The target is a MOSC domain-containing protein from Pseudomonadota.

Target sequence: MSEIGKVVSVHIGTRDDMSKQSHSEVKVDHDGFEGDNHQGHTRTAYEGDKDPEGTVRRNERQWSGVSFEELVEVTQSLGISSPLLAEDLGANLCISGIEQFSALPGGTRLKFSSGAILCIAEFNPPCMDMGEKLSGMYKKADGGAFEARDFVLAAKRRRGVVGVVDVPGTISEGDEVVVERLWVPDF

Starting minibinder: SEKKRREKRILRMLAEILKKVKEENKGEGNWIELGDIIFYIPESNFDKVIEILEKENDIEKVVEILKKL

A model of the two together, with the target as the first chain:
């Protein structure tokens, strides 16, 4: 069955060590989100990647997306006093209304009302580096800090997905998005 | 603007957090942070505060409202 969600926000950023900036709309092309530092046909494998460091490979991480509802859950699990925002996670896209968003399998397509189509490559696991960044930005209600590993545990299966652009277009705040699952043979 | 979009998202997300706390039906209040001020919202005020968080788009205005509760 199709699911219908809504674009809560879209973000572009030029540096991995800074939060992305939200926009009312963004353009996507076959290389990814226009203006984003992860835009490109290829990427270089990092240390600990699936391929040896330095390998130039197809960029399957042109964008990252997160779920509004999953971020609410992570916020509560961390006990932080202000809500965890998608741009601080470096996400390009925040979507609401899709159950188990981080569990959507590779090959799932997100079809936007503008005609843009994104294809999920895989889930996005939380990492310690992001946990360290966020622990410097967010505090618990008592003013104390959470540890980076607390983020990794809280965001397990709630950190979203990454993918590529199948069909270019514009993605705007408030757009409807339809989840389209690939047919998988039962054999 | 970027700042105003961010503030609206913060307010709406806090509303959802309070709704989840209310749904758990524990009778306990909840802490929220707005404008560098941490507020304790008792359960008796959840519905009123949720309405404010869903209606308003300006954090400073919400802070002034919450100070009077």
């Amino acid at each position: 069955m199709s699911e219908i969600g809504k674009v809560v926000s879209v973000h572009i950023g030029t540096r991995d060590d800074m939060s992305k900036q939200s926009h009312s709309e963004v353009k996507v092309d076959h290389d990814g989100f226009e203006g984003d530092n992860h835009q490109g046909h290829t990427r270089t494998a990092y240390e600990g990647d699936k391929d040896p460091e330095g390998t130039v490979r197809r960029n399957e991480r042109q964008w990252s997306g997160v779920s509004f509802e999953e971020l609410v859950e992570v916020t509560q699990s961390l006990g932080i006093s202000s809500p965890l925002l998608a741009e601080d996670l470096g996400a390009n896209l925040c979507i609401s209304g899709i159950e188990q968003f981080s569990a959507l399998p590779g090959g799932t397509r997100l079809k936007f009302s503008s005609g843009a189509i994104l294809c999920i490559a895989e889930f996005n696991p939380p990492c310690m580096d992001m946990g360290e960044k966020l622990s410097g930005m967010y505090k618990k209600a008592d003013g104390g800090a959470f540890e980076a590993r607390d983020f990794v545990l809280a965001a397990k299966r709630r950190r979203g997905v990454v993918g590529v652009v199948d069909v270019p277009g514009t993605i705007s705040e408030g757009d409807e998005v339809v989840v389209e699952r690939l047919w998988v043979p039962d054999f | 603007s970027e700042k105003k979009r961010r503030e609206k998202r913060i307010l709406r997300m806090l509303a959802e957090i309070l709704k989840k706390v209310k749904e758990e039906n524990k009778g306990e209040g909840n802490w929220i942070e707005l404008g560098d001020i941490i507020f304790y919202i008792p359960e008796s005020n959840f519905d009123k505060v949720i309405e404010i968080l869903e209606k308003e788009n300006d954090i400073e205005k919400v802070v002034e409202i919450l100070k009077k509760l």

Every structure and effect described here comes from computational prediction, and none has been measured in a binding experiment.

## Design 1: M13->K

M13, on the binder's first helix, lies against a hydrophobic patch formed by the target's F68, L71, V72 and P83. Replacing it with lysine is predicted to be very harmful, and the binder no longer finds a convincing placement. Lysine is about as long as methionine, so the likely trouble is its charge, which would shed water on entering the patch and find no partner there. The starting design remains the template.

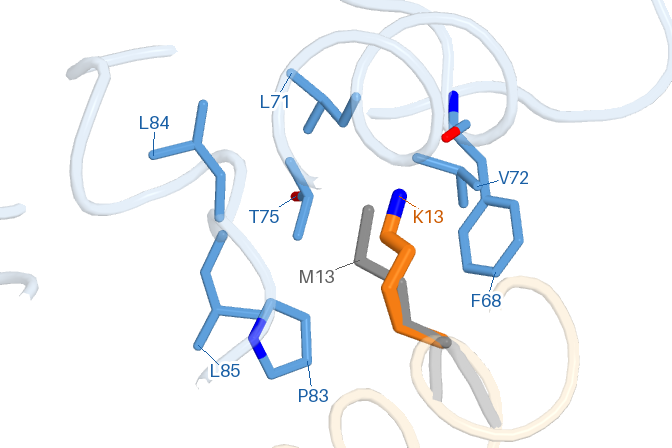
M13->K laid onto the earlier pose near target F68, L71, V72 and P83, with the old side chain gray, the new one orange and target residues blue. Only one of the repeated predictions is pictured each time, with dashes for its possible hydrogen bonds; the discussion ignores those that don't recur across predictions.

## Design 2: M13->A and L14->F

Here M13 gives up most of its side chain, while its neighbor L14, which rests on target P83, becomes aromatic. The pair is predicted to be helpful and becomes the template.

A13 still touches the target's F68 and P83 but falls short of L71 and V72, and F14 stays on P83. Alanine may let the helix seat more comfortably, and an aromatic ring is a good partner for the face of a proline. Either mutation, or both, could account for the gain.

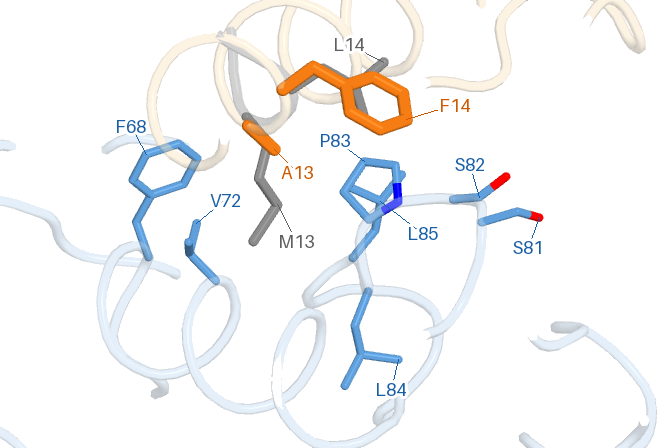
M13->A and L14->F beside target F68, V72, P83 and L85.

## Design 3: E2->H

Near the start of the first helix, binder E2 touches target Q21 and hydrogen-bonds to the backbone of S22. Histidine here is predicted to be harmless, with no real gain, so the template stays.

H2 preserves both interactions, adds a hydrogen bond to the S22 side chain and reaches target E87. Such exposed contacts probably bring little because water serves these groups about as well.

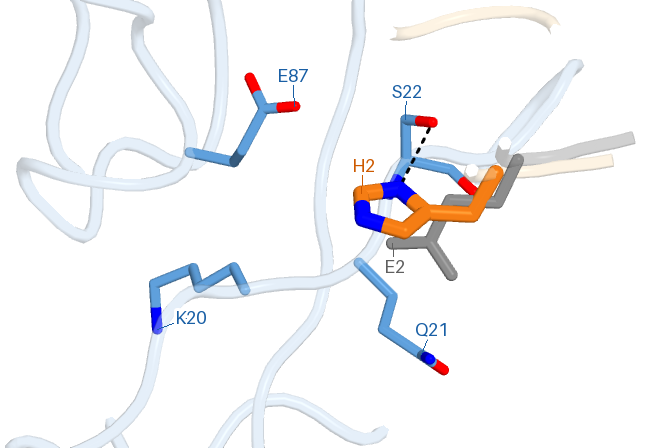
E2->H with target Q21, S22 and E87.

## Design 4: E2->K, R12->K and A13->R

Binder E2 lies along target Q21 and S22, R12 only grazes F68, and A13 sits against F68 and P83. The combination is predicted to be severely harmful and is dropped.

No reliable pose emerges. I suspect R13, which directs a large charged group at the same patch where lysine failed, although the other two mutations may contribute.

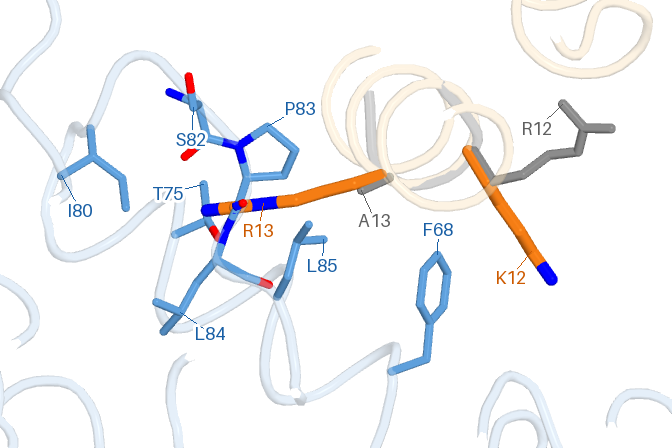
A13->R and R12->K laid onto the earlier pose near target F68, P83 and L85.

## Design 5: K8->F

K8, on the binder's first helix, forms a salt bridge with E173 in a target loop. The change to phenylalanine is predicted to be harmful, and the template keeps its lysine.

F8 finds nothing lasting to hold. Binder R5 takes over the pairing with E173, apparently without making up the loss. A nonpolar ring has little to offer a carboxylate and is probably left exposed to solvent.

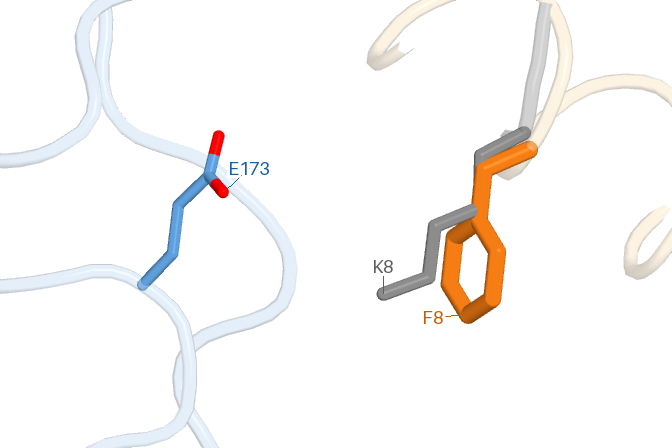
K8->F and target E173.

## Design 6: R5->H and A13->V

Binder R5 hydrogen-bonds to the backbone and side chain of target S22 and leans on H23, while A13 faces F68 and P83. Together these mutations are predicted to be very harmful, and neither is kept.

H5 merely touches S22. V13 retains alanine's partners, but the binder shifts: its E2 leaves target Q21 and S22, its R6 leaves L85, and its R9 and I17 settle against L85 and F68 respectively. Valine branches close to the backbone and might lever the helix out of position, though the lost R5 hydrogen bonds could also matter.

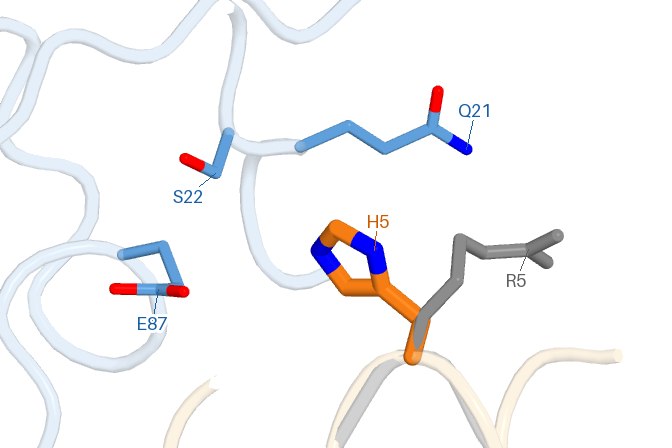
R5->H near target Q21, S22 and E87, with the old binder laid onto the new pose.

## Design 7: R5->E and K20->L

These mutations lie far apart on the first helix, R5 at the target's S22 and H23, and K20 across its V72 and Q76. The prediction is again strongly harmful, leaving the template as it was.

E5 loses the hydrogen bonds and brings a negative charge close to target E173. L20 holds V72 but lets go of Q76. Repulsion between the carboxylates is an appealing explanation, but the leucine's share is unknown.

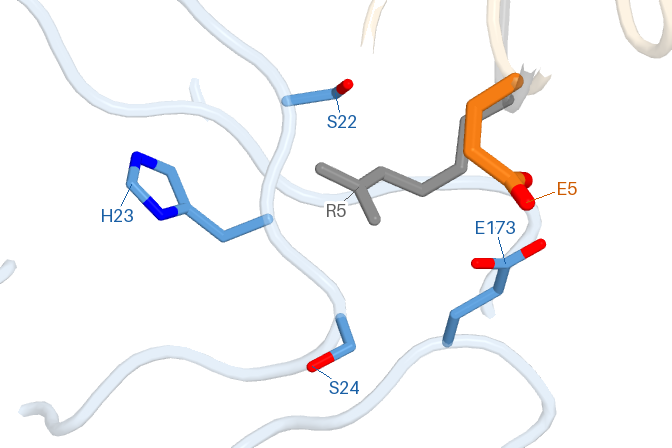
R5->E among target S22, H23, S24 and E173.

## Design 8: K20->Q

This time the only mutation is at binder K20, whose long side chain lies over target V72 and Q76. Glutamine is predicted to be harmless, making no appreciable difference, and is not adopted.

Q20 exchanges that packing for a hydrogen bond to Q76. The trade seems even, suggesting that this position needs a flexible polar side chain more than a positive charge.

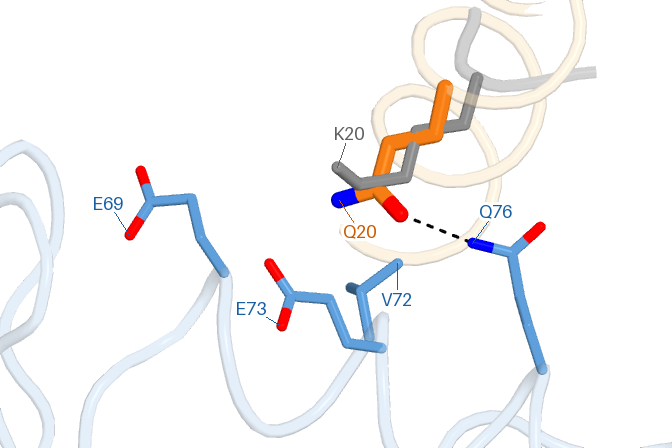
K20->Q beside target V72, E73 and Q76.

## Design 9: R5->M and R9->M

Binder R5 supplies hydrogen bonds to target S22, and R9 runs over the strand residues V8 and S9 while forming a salt bridge with E87. Replacing both with methionine is predicted to be harmless. With nothing gained, the template is unchanged.

M5 rests against S22, and M9 against V8 and F68. Binder R12 also settles onto F68, while K20 and E33 lose their packing with target Q76 and S81. Nonpolar contact may compensate for the missing polar bonds, and neither arginine appears indispensable.

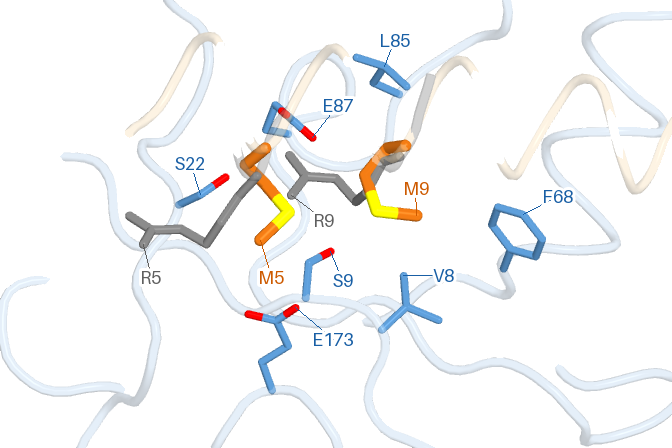
R9->M and R5->M with target V8, S9, S22, F68 and E87.

## Design 10: A13->N

The methyl group of binder A13 sits between target F68 and P83. Asparagine is only modestly larger, yet it is predicted to be very harmful and is rejected.

N13 touches the same residues, and binder R9 slips off target V8. The likely cost is an amide buried without hydrogen-bond partners, compounded by asparagine's poor fit in helices. Reaching the same neighbors does not make a side chain suit them.

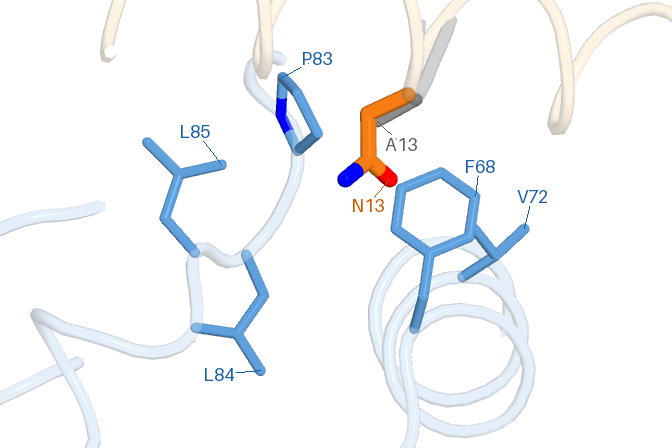
A13->N against target F68, V72 and P83.

## Design 11: K20->H

Binder K20, spanning target V72 and Q76, now becomes histidine. This is predicted to be harmful, so lysine stays.

H20 touches Q76 but loses V72. Glutamine also gave up that packing, but made a hydrogen bond in return. The stiffer imidazole makes none, which may explain the difference.

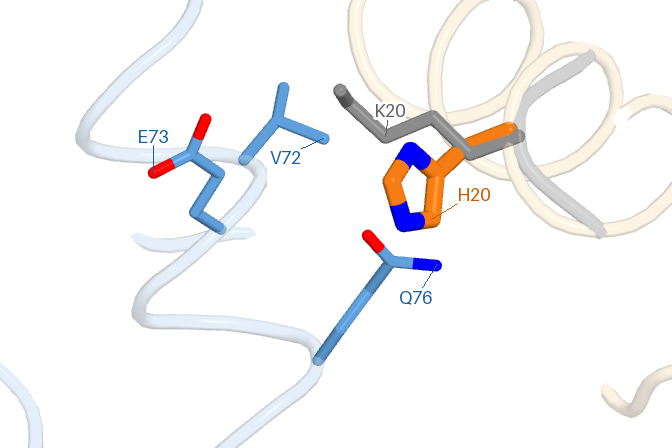
K20->H with target V72, E73 and Q76.

## Design 12: E2->T and R9->N

Binder E2 contacts target Q21 and the S22 backbone, and R9 contacts V8, S9 and E87. Shortening both is predicted to be harmless but no improvement, and the template stands.

T2 keeps only Q21, while N9 hydrogen-bonds to S22 and E87. On the binder, R5 swaps its hydrogen bonds for packing against target S22 and S24, R6 loses its salt bridge to E87, and E16 comes near the like-charged target E69. This polar region seems able to rearrange at little net cost.

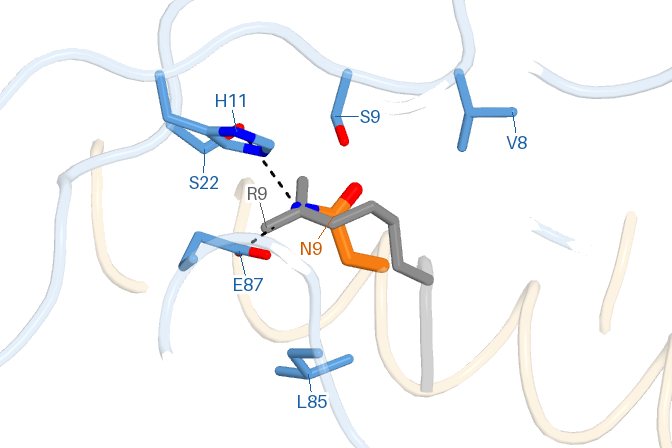
R9->N among target V8, S9, S22 and E87.

## Design 13: E2->T, R6->W and F14->W

Alongside the mutation at E2, next to target Q21 and S22, two binder positions become tryptophan. R6 lies on target L85 and forms salt bridges with E87 and D88, and F14 covers P83. The set is predicted to be highly harmful and is discarded.

The binder has no dependable pose. Since T2 was tolerated in the previous design, the tryptophans are the likelier cause. W6 cannot pair with the acidic residues, and W14 may be too bulky beside P83, but their effects cannot be separated.

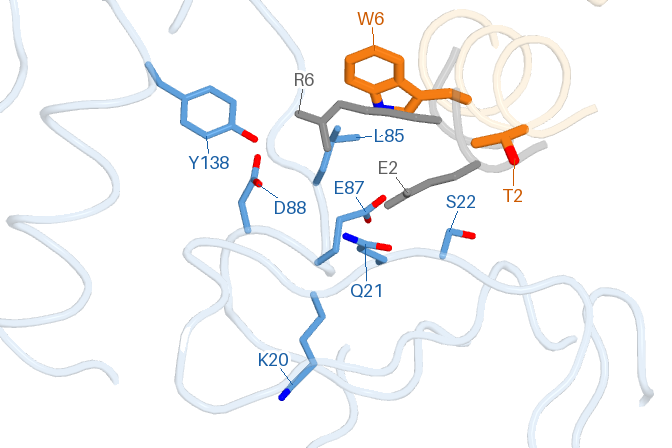
R6->W and E2->T laid onto the earlier pose near target Q21, S22, L85, E87 and D88.

## Design 14: A13->I and E33->Q

Binder A13 meets target F68 and P83, while E33, on the binder's first strand, touches and hydrogen-bonds to target S81. These mutations are predicted to do great harm, and the template keeps both original residues.

I13 has the same partners as alanine, and Q33 retains S81 and adds a backbone-to-backbone hydrogen bond, so the contacts do not explain the result. Isoleucine shares valine's branching, which makes position 13 suspect, but neither was tried alone.

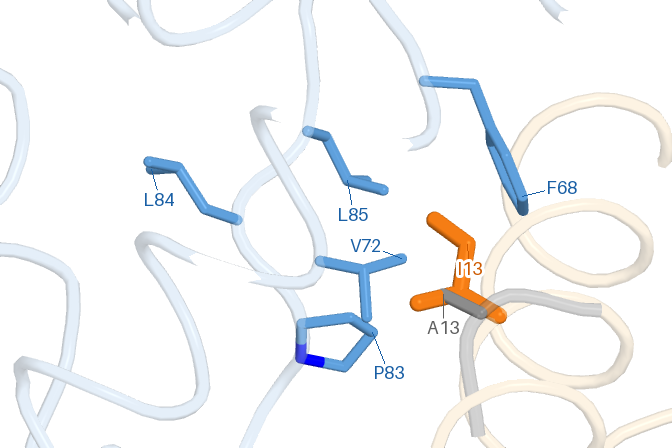
A13->I beside target F68, V72, P83 and L85.

## Design 15: W31->T

W31, also on the binder's first strand, touched target A141 in the starting design but has no persistent contact in the template. Threonine is predicted to be helpful, and this design becomes the template.

T31 does not engage the target either, so any explanation is indirect. Threonine suits a beta strand, and removing a large ring may help the binder's fold or its approach to the target.

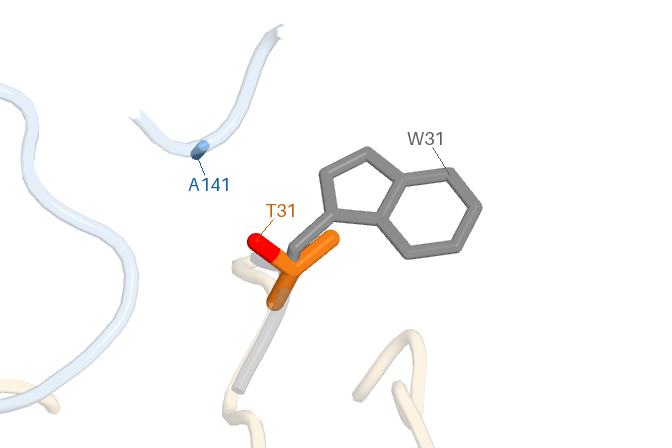
W31->T and target A141.

## Design 16: E16->A, I38->K and K61->E

Binder E16 lies against target F68 and V72. I38, on the second strand, and K61, on the third helix, make no sustained contact with the target. The prediction for the three together is helpful, and all enter the template.

A16 keeps F68, K38 hydrogen-bonds to the backbone of target A141, and E61 remains clear of the interface. Binder K20 loses a salt bridge it had with target E73, and E33 loses its hydrogen bond to S81. Removing a carboxylate from the hydrophobic patch and gaining the A141 bond are both plausible benefits, but neither is isolated.

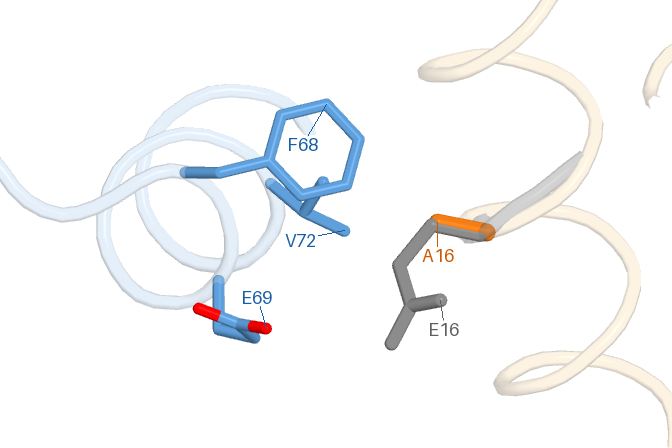
E16->A near target F68, E69 and V72.

## Design 17: R5->M and K8->R

Binder R5 engages target S22 and H23, and K8 pairs with E173. Mutating both is predicted to be harmless, with no advantage over the template, which is retained.

M5 lies against S22 and H23, and R8 preserves the salt bridge. Binder R9 leaves target V8 and hydrogen-bonds to S22. Taken with the phenylalanine result, this suggests that positive charge is what counts at position 8.

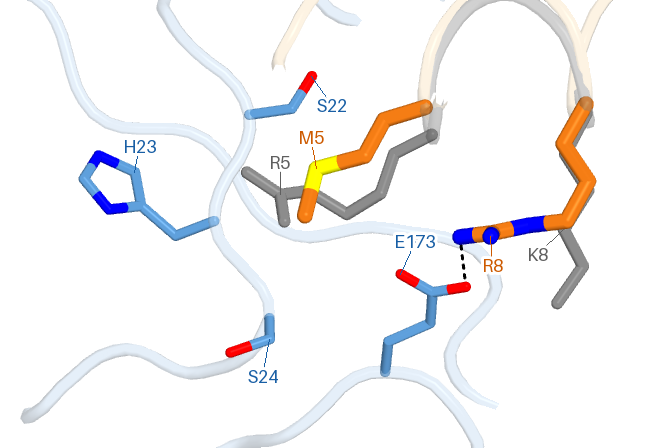
R5->M and K8->R with target S22, H23 and E173.

## What the target wants

The best design is design 16, which carries M13->A, L14->F, E16->A, W31->T, I38->K and K61->E. Its predicted interface is confident, and it is predicted to be a large improvement on the start.

Final sequence: SEKKRREKRILRAFAAILKKVKEENKGEGNTIELGDIKFYIPESNFDKVIEILEKENDIEEVVEILKKL

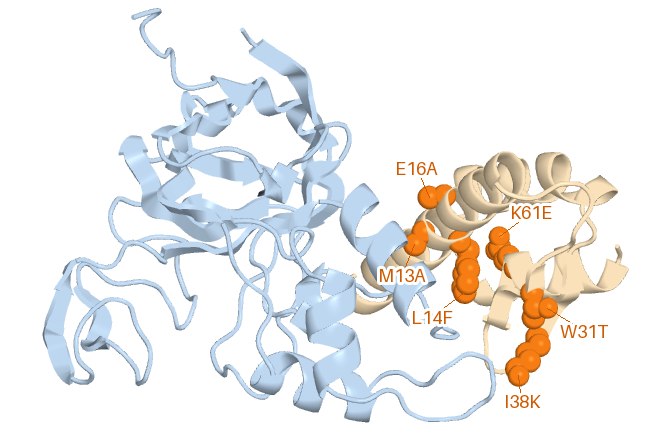
The final complex, with the target pale blue, the binder pale orange and the side chains that differ from the start as orange spheres.

The predictions favor a helix that presents nonpolar side chains to the target's F68, P83 and L85, here through binder I10, A13, F14 and A16. Position 13 looks the most demanding. Alanine is favored and the flexible original methionine is accommodated, whereas every design with a charged, polar or beta-branched residue there fares much worse.

Beside that patch, they favor positive charge facing the target's acidic residues: lysine or arginine at binder position 8 for E173, and probably R6 for E87 and D88. Binder positions 2, 5 and 9 are more forgiving, accepting histidine or threonine at 2, methionine at 5, and methionine or asparagine at 9. Position 20 suits lysine or glutamine near target Q76. On the binder's strands, threonine is preferred to tryptophan at 31, while E33 and K38 add contacts with target S81 and A141.

The predictions argue against burying polar groups at binder position 13, phenylalanine at 8 and histidine at 20. Less certainly, since these came with other mutations, they also disfavor an acid at 5 and tryptophan at 6 or 14.